# A nanobody on peptidyl-tRNA hydrolase, mutation by mutation

## The surface and the starting binder

The surface that this nanobody covers on the plant enzyme peptidyl-tRNA hydrolase is a mixed one. Greasy and aromatic side chains on its helices sit beside loops rich in glycine, proline, serine and asparagine. No binding was ever tested in the laboratory: the structures and the outcomes below are all computed.

Target sequence: MNSFRYPSSNSKKVFVVRQDLKMGAGKIASQCAHAATGMYSELMQSNRYVLRQWELCGQAKIVVTCKNQQEMNKLKDAAESIGLPTFTVADAGRTQVSAGSKTVLAIGPGNKSAVDSVTGKQRLL

Starting binder sequence: QVQLVESGGGLVQPGRSLRLSCAASGYTIGNLHMAWYRQAPGKQRELVASISPEGKAYYADSVKGRFTISRDNGKNTVYLQMNSLKPEDTAVYYCNVPQLDYWGQGTQVTVSS

The predicted pose of the binder on its target:
């Protein structure tokens, strides 16, 4: 019956992918995976209470795009200004993109109102 | 789980001040970012202000210079000092933890002559 299988309509985590890097689908998938595990590790160290609450409830995971690094930086700054956790993946430079390129930005977890205030204008991937 | 109770709302004339309080229970909020949102009738809920665990504040453009968010971690409480109130500030004000889906019931602020 009633165990939560998916996050409530009020919880979100968003992965922002840079369109200008023109990454192939497999690269995008691996970079988003890095973002997810990196964010988890950050929350384990900085705020276990928040992590536990989201683990108990589940959460929507949404992938969106941004045009370039400048837009990604603005999204990151906006998220941090309202207290949403962020994690940025920097590529090692072994495939498709140059070393140190910021490929994916994870934002959240956070409530829907907070996350949408930052990323609500971005196109779904 | 965290429970949030807002208070301090009321009916005031334009140009006056109110101080809202958000008392938290069920967890010590000192490690949490806290925020105030507001919702006017027929409109979507909007961010008003947020404050980090360290006390760094952020404000919506519409309230900058008039509102001040603060926290007293010893009392497990967050405040919103609202000065120079305008009719467009009329709304239900909610305290919230942006990283979580915990909301209070809200407190009504009405600014009218």
């Amino acid at each position: 019956m009633n165990s939560f299988r998916y996050p409530s309509s009020n919880s979100k985590k968003v992965f922002v992918v840079r369109q200008d890097l023109k990454m192939g689908a497999g690269k995008i998938a691996s970079q988003c995976a890095h973002a997810a595990t990196g964010m988890y590790s950050e929350l384990m160290q900085s705020n276990r209470y928040v992590l536990r609450q989201w683990e108990l409830c589940g959460q929507a995971k949404i992938v969106v795009t941004c045009k370039n690094q400048q837009e990604m930086n603005k999204l990151k700054d906006a998220a941090e200004s309202i207290g949403l956790p962020t994690f940025t993946v920097a590529d090692a430079g072994r495939t498709q993109v140059s070393a140190g390129s910021k490929t994916v930005l994870a934002i959240g977890p956070g409530n829907k109102s907070a996350v949408d205030s930052v990323t609500g204008k971005q196109r779904l991937l | 789980q965290v429970q949030l109770v807002e208070s301090g709302g009321g009916l005031v004339q334009p140009g006056r001040s109110l101080r809202l309080s958000c008392a938290a229970s069920g967890y010590t909020i000192g490690n949490l970012h806290m925020a105030w949102y507001r919702q006017a009738p027929g409109k979507q809920r909007e961010l008003v202000a947020s404050i980090s665990p360290e006390g760094k504040a952020y404000y919506a453009d519409s309230v900058k210079g008039r509102f001040t968010i603060s926290r007293d971690n010893g009392k497990n409480t967050v405040y919103l000092q609202m000065n120079s109130l305008k009719p467009e500030d009329t709304a239900v004000y909610y305290c919230n933890v942006p990283q979580l889906d915990y909301w209070g019931q809200g407190t009504q602020v009405t600014v009218s002559s």

Residues are numbered sequentially along each chain, not by an antibody scheme. In the starting model, the binder's third loop (CDR3) did much of the work. Its L100 lay against target residues Y49, V50 and Q53, Q99 covered V50 and P85, and the N96 side chain hydrogen-bonded to N111. In CDR2, the S50 side chain hydrogen-bonded to the backbone of target S81 and touched I82. In CDR1, H33 rested on G83. Each round below changed the template, meaning the best design so far.

## Y27→F, Y58→G and D101→E

With Y27→F, Y58→G and D101→E together, the interface was predicted to be about equal to the template's, so the template stayed as it was. In CDR3, D101 had made only marginal contact with the target. E101 reached P7, S9, N10 and N111 and hydrogen-bonded to the backbone of K112. Against that, F27 lost the contact with Y49, G58 lost the one with S81, and binder S50 lost its hydrogen bond. Gains and losses may have cancelled, but the mixture hides each mutation's share.

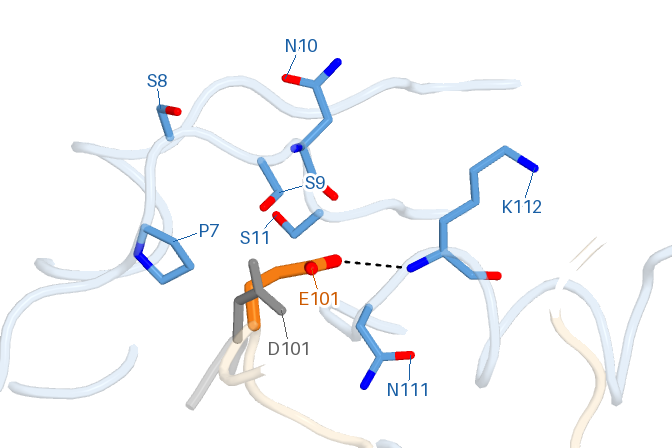
Close-up of D101→E near target residues P7 to S11, N111 and K112, with the old side chain gray, the new one orange and the target blue. Dashes in these pictures mark polar contacts in a single prediction; the description keeps to bonds found in a majority of the models.

## L32→Q, N96→L and D101→H

After L32→Q, N96→L and D101→H, the binder was expected to hold the target more loosely than the template did, and the set was dropped. The model could not place the variant dependably, so only the old contacts can be discussed. N96, in CDR3, had hydrogen-bonded to target N111, and leucine's side chain cannot form such a bond. That probably hurt, although L32, close to N47, and D101 changed as well.

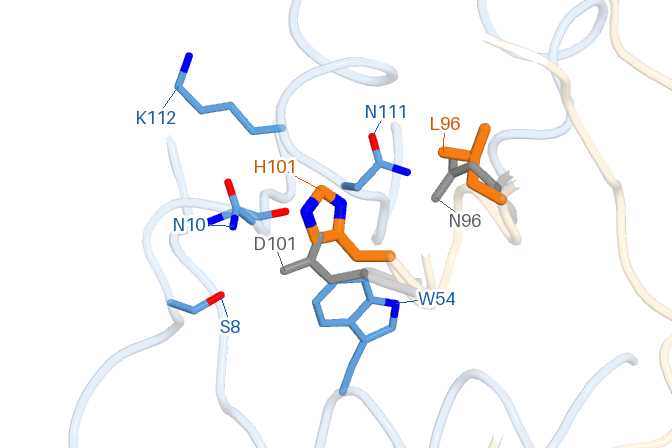
D101→H and N96→L, laid onto the earlier design's pose, near target residues S8, N10, W54, N111 and K112.

## H33→F

For H33→F, the predicted binding call was improved relative to the template, and F33 was carried forward. This CDR1 residue had touched only G83 as histidine. As phenylalanine it covered S81, I82 and G83. The likely reason is that a larger, greasier ring suits the aliphatic side chain of I82.

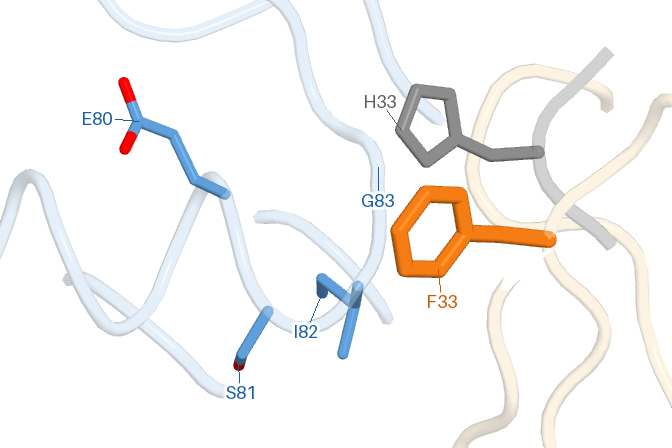
Close-up of H33→F beside target residues E80, S81, I82 and G83.

## L100→F, D101→N and Y102→H

Introducing L100→F, D101→N and Y102→H was predicted to decrease affinity for the target by a large margin, and the template was kept. All three sit side by side in CDR3. Before the change, L100 lay on target Q53 and its backbone hydrogen-bonded to N111, D101 touched N111, and Y102 covered F4 and R5. The variant had no reliable modelled pose, and the contacts do not show which replacement did the damage.

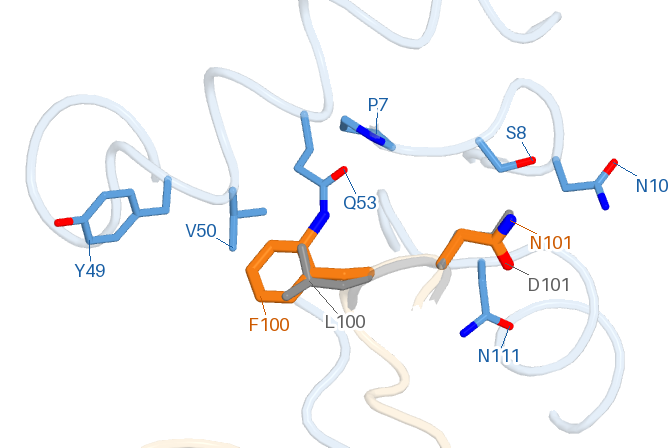
Close-up of L100→F and D101→N near target residues P7, S8, N10, Y49, V50, Q53 and N111.

## N31→D, Q99→V and L100→Y

With N31→D, Q99→V and L100→Y, the interface was predicted to be better than the template's, and all three were carried forward. V99 kept the contacts with V50 and P85 and added L84, though the backbone hydrogen bond from position 99 to W54 was lost. Y100 moved from Q53 to the aromatic ring of Y49, while its backbone bond to N111 survived. Residue 31 had no steady contact before or after. A small greasy side chain facing L84 and P85, and an aromatic one facing Y49, plausibly suit this patch, but the round does not separate them.

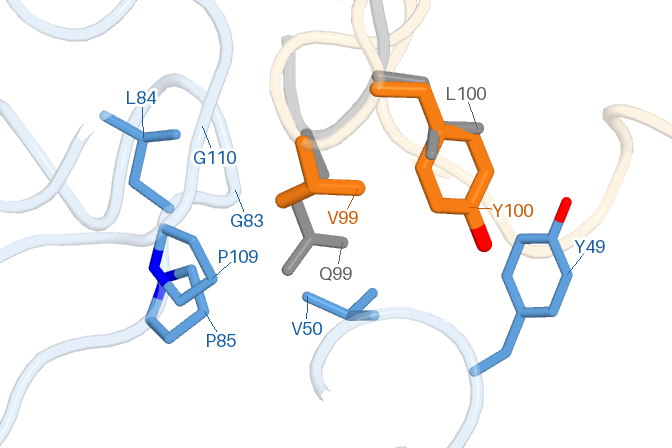
Close-up of Q99→V and L100→Y near target residues Y49, V50, G83, L84, P85, P109 and G110.

## S50→N

After S50→N, the binder was expected to hold the target far more loosely than the template did, and serine was retained. S50, in CDR2, used its side chain to hydrogen-bond to the backbone of target S81 while touching I82. Asparagine can also form hydrogen bonds, so its greater size is the likelier problem. No dependable pose was available to confirm this.

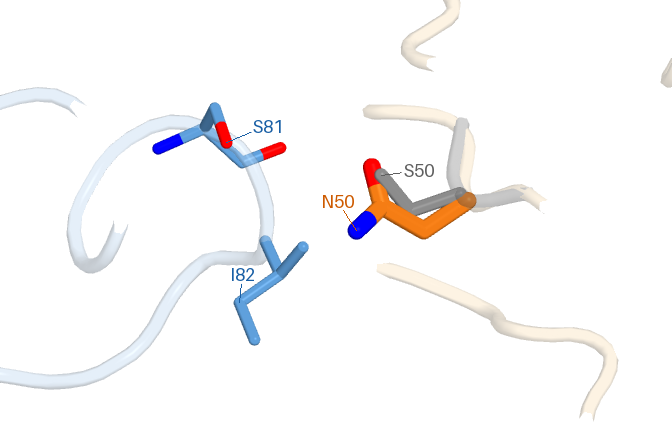
S50→N, laid onto the earlier design's pose, beside target residues S81 and I82.

## S50→R

For S50→R, the predicted binding call was greatly weakened relative to the template, which again kept serine. The same contacts with S81 and I82 were at stake. Arginine is much longer than serine and carries a positive charge. Its bulk probably could not be accommodated where serine had fitted, though here too the model gave no trustworthy placement.

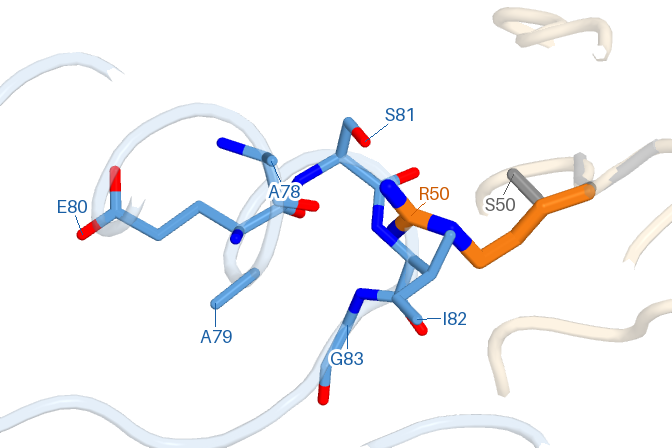
S50→R, laid onto the earlier design's pose, near target residues A78 to G83.

## L32→W

Introducing L32→W was predicted to increase the binder's affinity for the target, and W32 joined the template. L32, in CDR1, had made no steady contact. W32 lay against Y49 and V50, and neighboring Y100 now touched Q53 as well as Y49. Tryptophan's large aromatic surface probably lets it reach a greasy patch that leucine left uncovered.

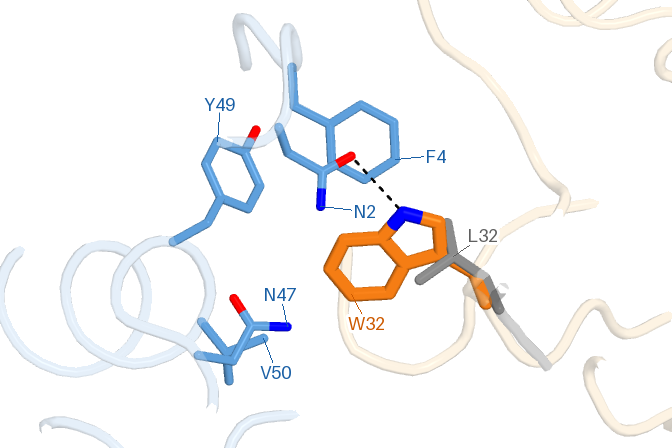
Close-up of L32→W near target residues N2, F4, N47, Y49 and V50.

## F33→N, S50→F and Y100→H

With F33→N, S50→F and Y100→H, the interface was predicted to be far worse than the template's, and none was kept. The mutations struck three working contacts at once: F33 on S81, I82 and G83; S50 on S81 and I82; and Y100 on Y49 and Q53. Phenylalanine at position 50 is bulky and cannot replace serine's side-chain hydrogen bond, which may have contributed. The blame cannot be divided further.

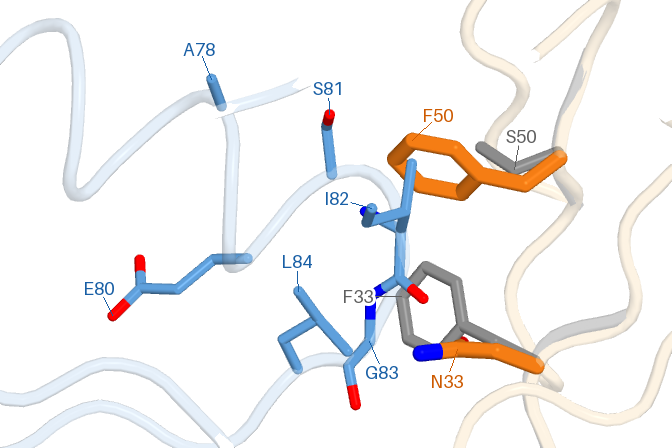
F33→N and S50→F, laid onto the earlier design's pose, near target residues A78 and E80 to L84.

## Y27→I, Y58→F and P98→Y

After Y27→I, Y58→F and P98→Y, the binder was expected to hold the target much more loosely than the template did, so the set was rejected. Y27 had touched target F4, and Y58 had touched S81. P98 in CDR3 had formed hydrogen bonds to N111 through its backbone. Swapping proline for the larger, more flexible tyrosine may have disturbed that stretch of loop, but no reliable pose shows it.

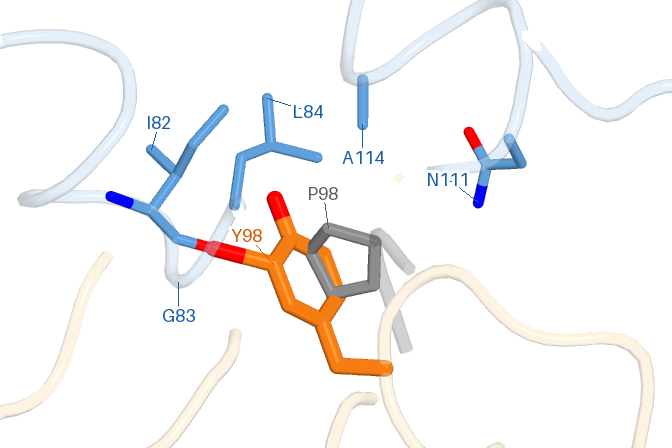
Close-up of P98→Y near target residues I82, G83, L84, N111 and A114.

## Y27→L, W32→S and S50→F

For Y27→L, W32→S and S50→F, the predicted binding call was greatly weakened relative to the template, which remained in place. Serine at position 32 is too small to replace tryptophan's broad contact with Y49 and V50, a probable part of the loss. The mutations at Y27, which touched F4, and at S50 came along with it, so their separate effects stay unknown.

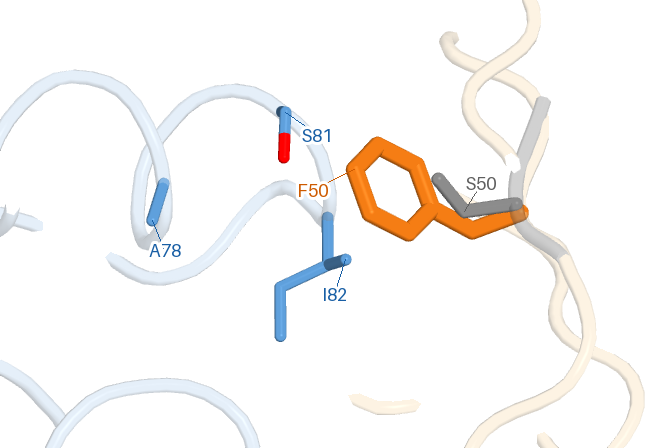
S50→F, laid onto the earlier design's pose, near target residues A78, S81 and I82.

## W32→I

Introducing W32→I was predicted to decrease the binder's affinity for the target, and tryptophan stayed. Alone this time, the change removed the contact with Y49 and V50, and I32 found no steady partner. The hydrogen bond between binder Y37 and target N111 also disappeared. Isoleucine is greasy too, so the loss suggests that this position needs size or aromaticity as well.

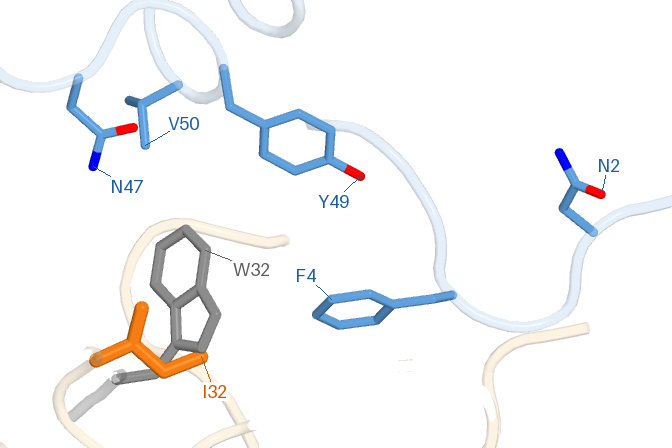
Close-up of W32→I near target residues N2, F4, N47, Y49 and V50.

## F33→H

With F33→H, the interface was predicted to be about equal to the template's, so phenylalanine was kept. H33 still covered I82 and G83 but lost S81. Elsewhere, the backbone of binder R45 gained a hydrogen bond to S113, Y58 reached I82, and L47 exchanged S117 for A114. These small gains may have offset the smaller contact at position 33.

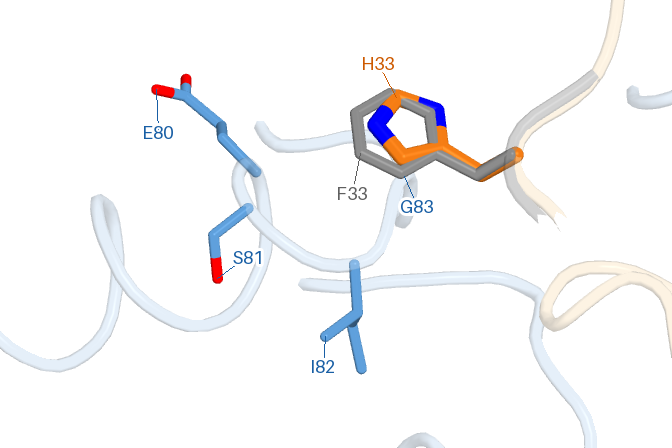
Close-up of F33→H beside target residues E80, S81, I82 and G83.

## F33→L

After F33→L, the binder was expected to hold the target far more loosely than the template did, and the mutation was discarded. Leucine is greasy but has no ring, which hints that an aromatic side chain matters against S81, I82 and G83. The size of the drop is not explained by the contacts, since the variant lacked a dependable pose.

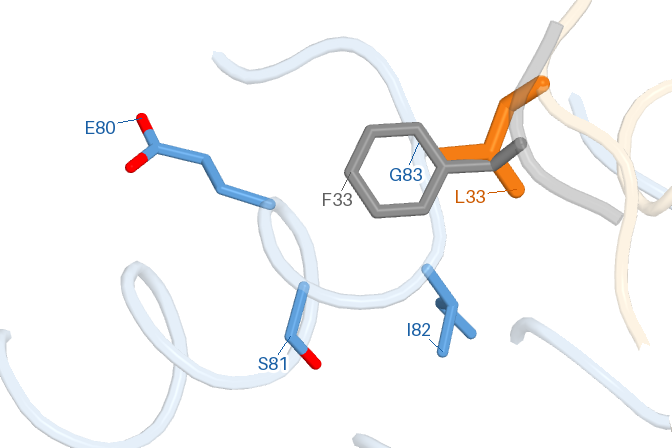
Close-up of F33→L beside target residues E80, S81, I82 and G83.

## F33→Y, P98→L and D101→H

For F33→Y, P98→L and D101→H, the predicted binding call was greatly weakened relative to the template, which was left unchanged. By now the D101 side chain hydrogen-bonded to the backbone of target N10 and also touched N111. Histidine lacks aspartate's full negative charge, which may matter there. Three positions changed together, however, so neither Y33 nor L98 can be judged alone.

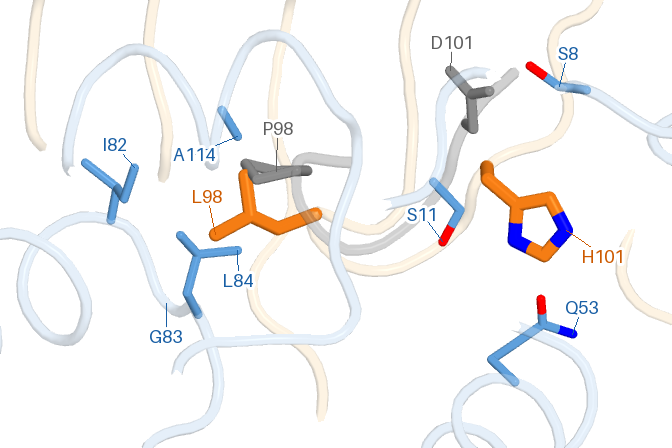
Close-up of D101→H and P98→L near target residues S8, S11, Q53, I82, G83, L84 and A114.

## G26→S, Y27→L and V99→N

Introducing G26→S, Y27→L and V99→N was predicted to decrease affinity for the target by a large margin, and the template stood. The binder shifted on the target. N99 made only glancing contacts in place of V99's hold on L84 and P85, L27 lost F4, and W32 came away from Y49 and V50. Polar asparagine probably suits the greasy L84 and P85 poorly, but the shift cannot be pinned on one mutation.

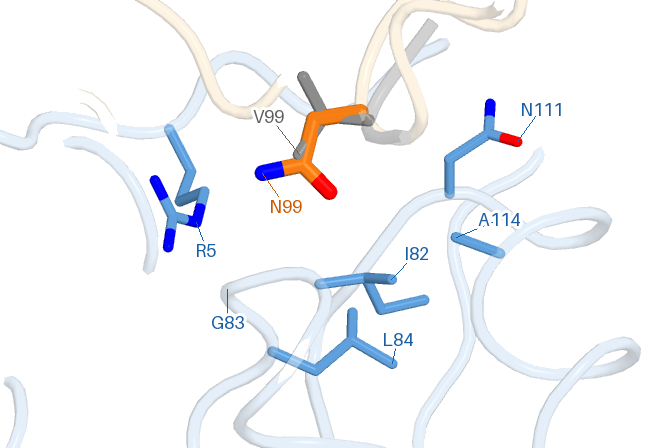
Close-up of V99→N in the new pose, with the old binder laid over it, near target residues R5, I82, G83, L84, N111 and A114.

## The best design

The last template was the best design overall, and it was predicted to bind far better than the starting binder. It carries N31→D, L32→W, H33→F, Q99→V and L100→Y.

Final binder sequence: QVQLVESGGGLVQPGRSLRLSCAASGYTIGDWFMAWYRQAPGKQRELVASISPEGKAYYADSVKGRFTISRDNGKNTVYLQMNSLKPEDTAVYYCNVPVYDYWGQGTQVTVSS

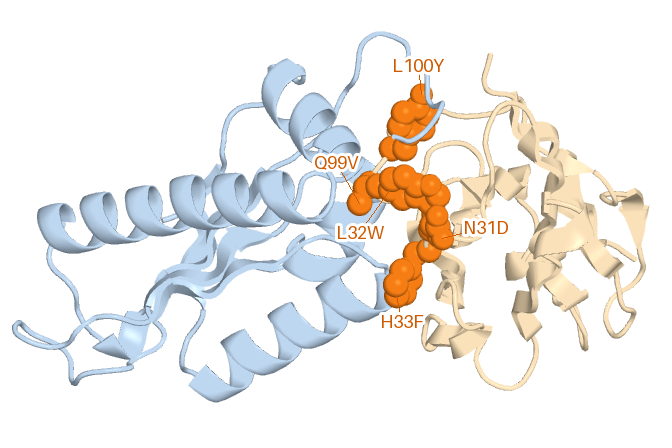
The whole final complex, with the target pale blue, the binder pale orange and the changed side chains as orange spheres.

## What this target wants from a binder

The predictions favor a broad aromatic side chain at position 32, facing Y49 and V50. Tryptophan beat both leucine and isoleucine there in single changes. At position 33, facing S81, I82 and G83, they favor an aromatic ring. Phenylalanine first outdid histidine but later only matched it, leucine alone did badly, and tyrosine was seen only in a failed combination.

Position 50 is best left as serine, small and able to hydrogen-bond to the backbone of S81. Asparagine and arginine each failed alone, and phenylalanine failed in two combinations.

In CDR3 the evidence is less direct, because every change came in company. Valine at 99 against L84 and P85, and tyrosine at 100 against Y49 and Q53, arrived together in a better design. Keeping N96 and P98, which both bond to N111, looks prudent. So does an acidic residue at 101: glutamate appeared in a set that held level, while asparagine and histidine appeared only in sets that lost ground.

What the predictions advise against is bulk at 50, a small or merely aliphatic side chain at 32, and the loss of the ring at 33.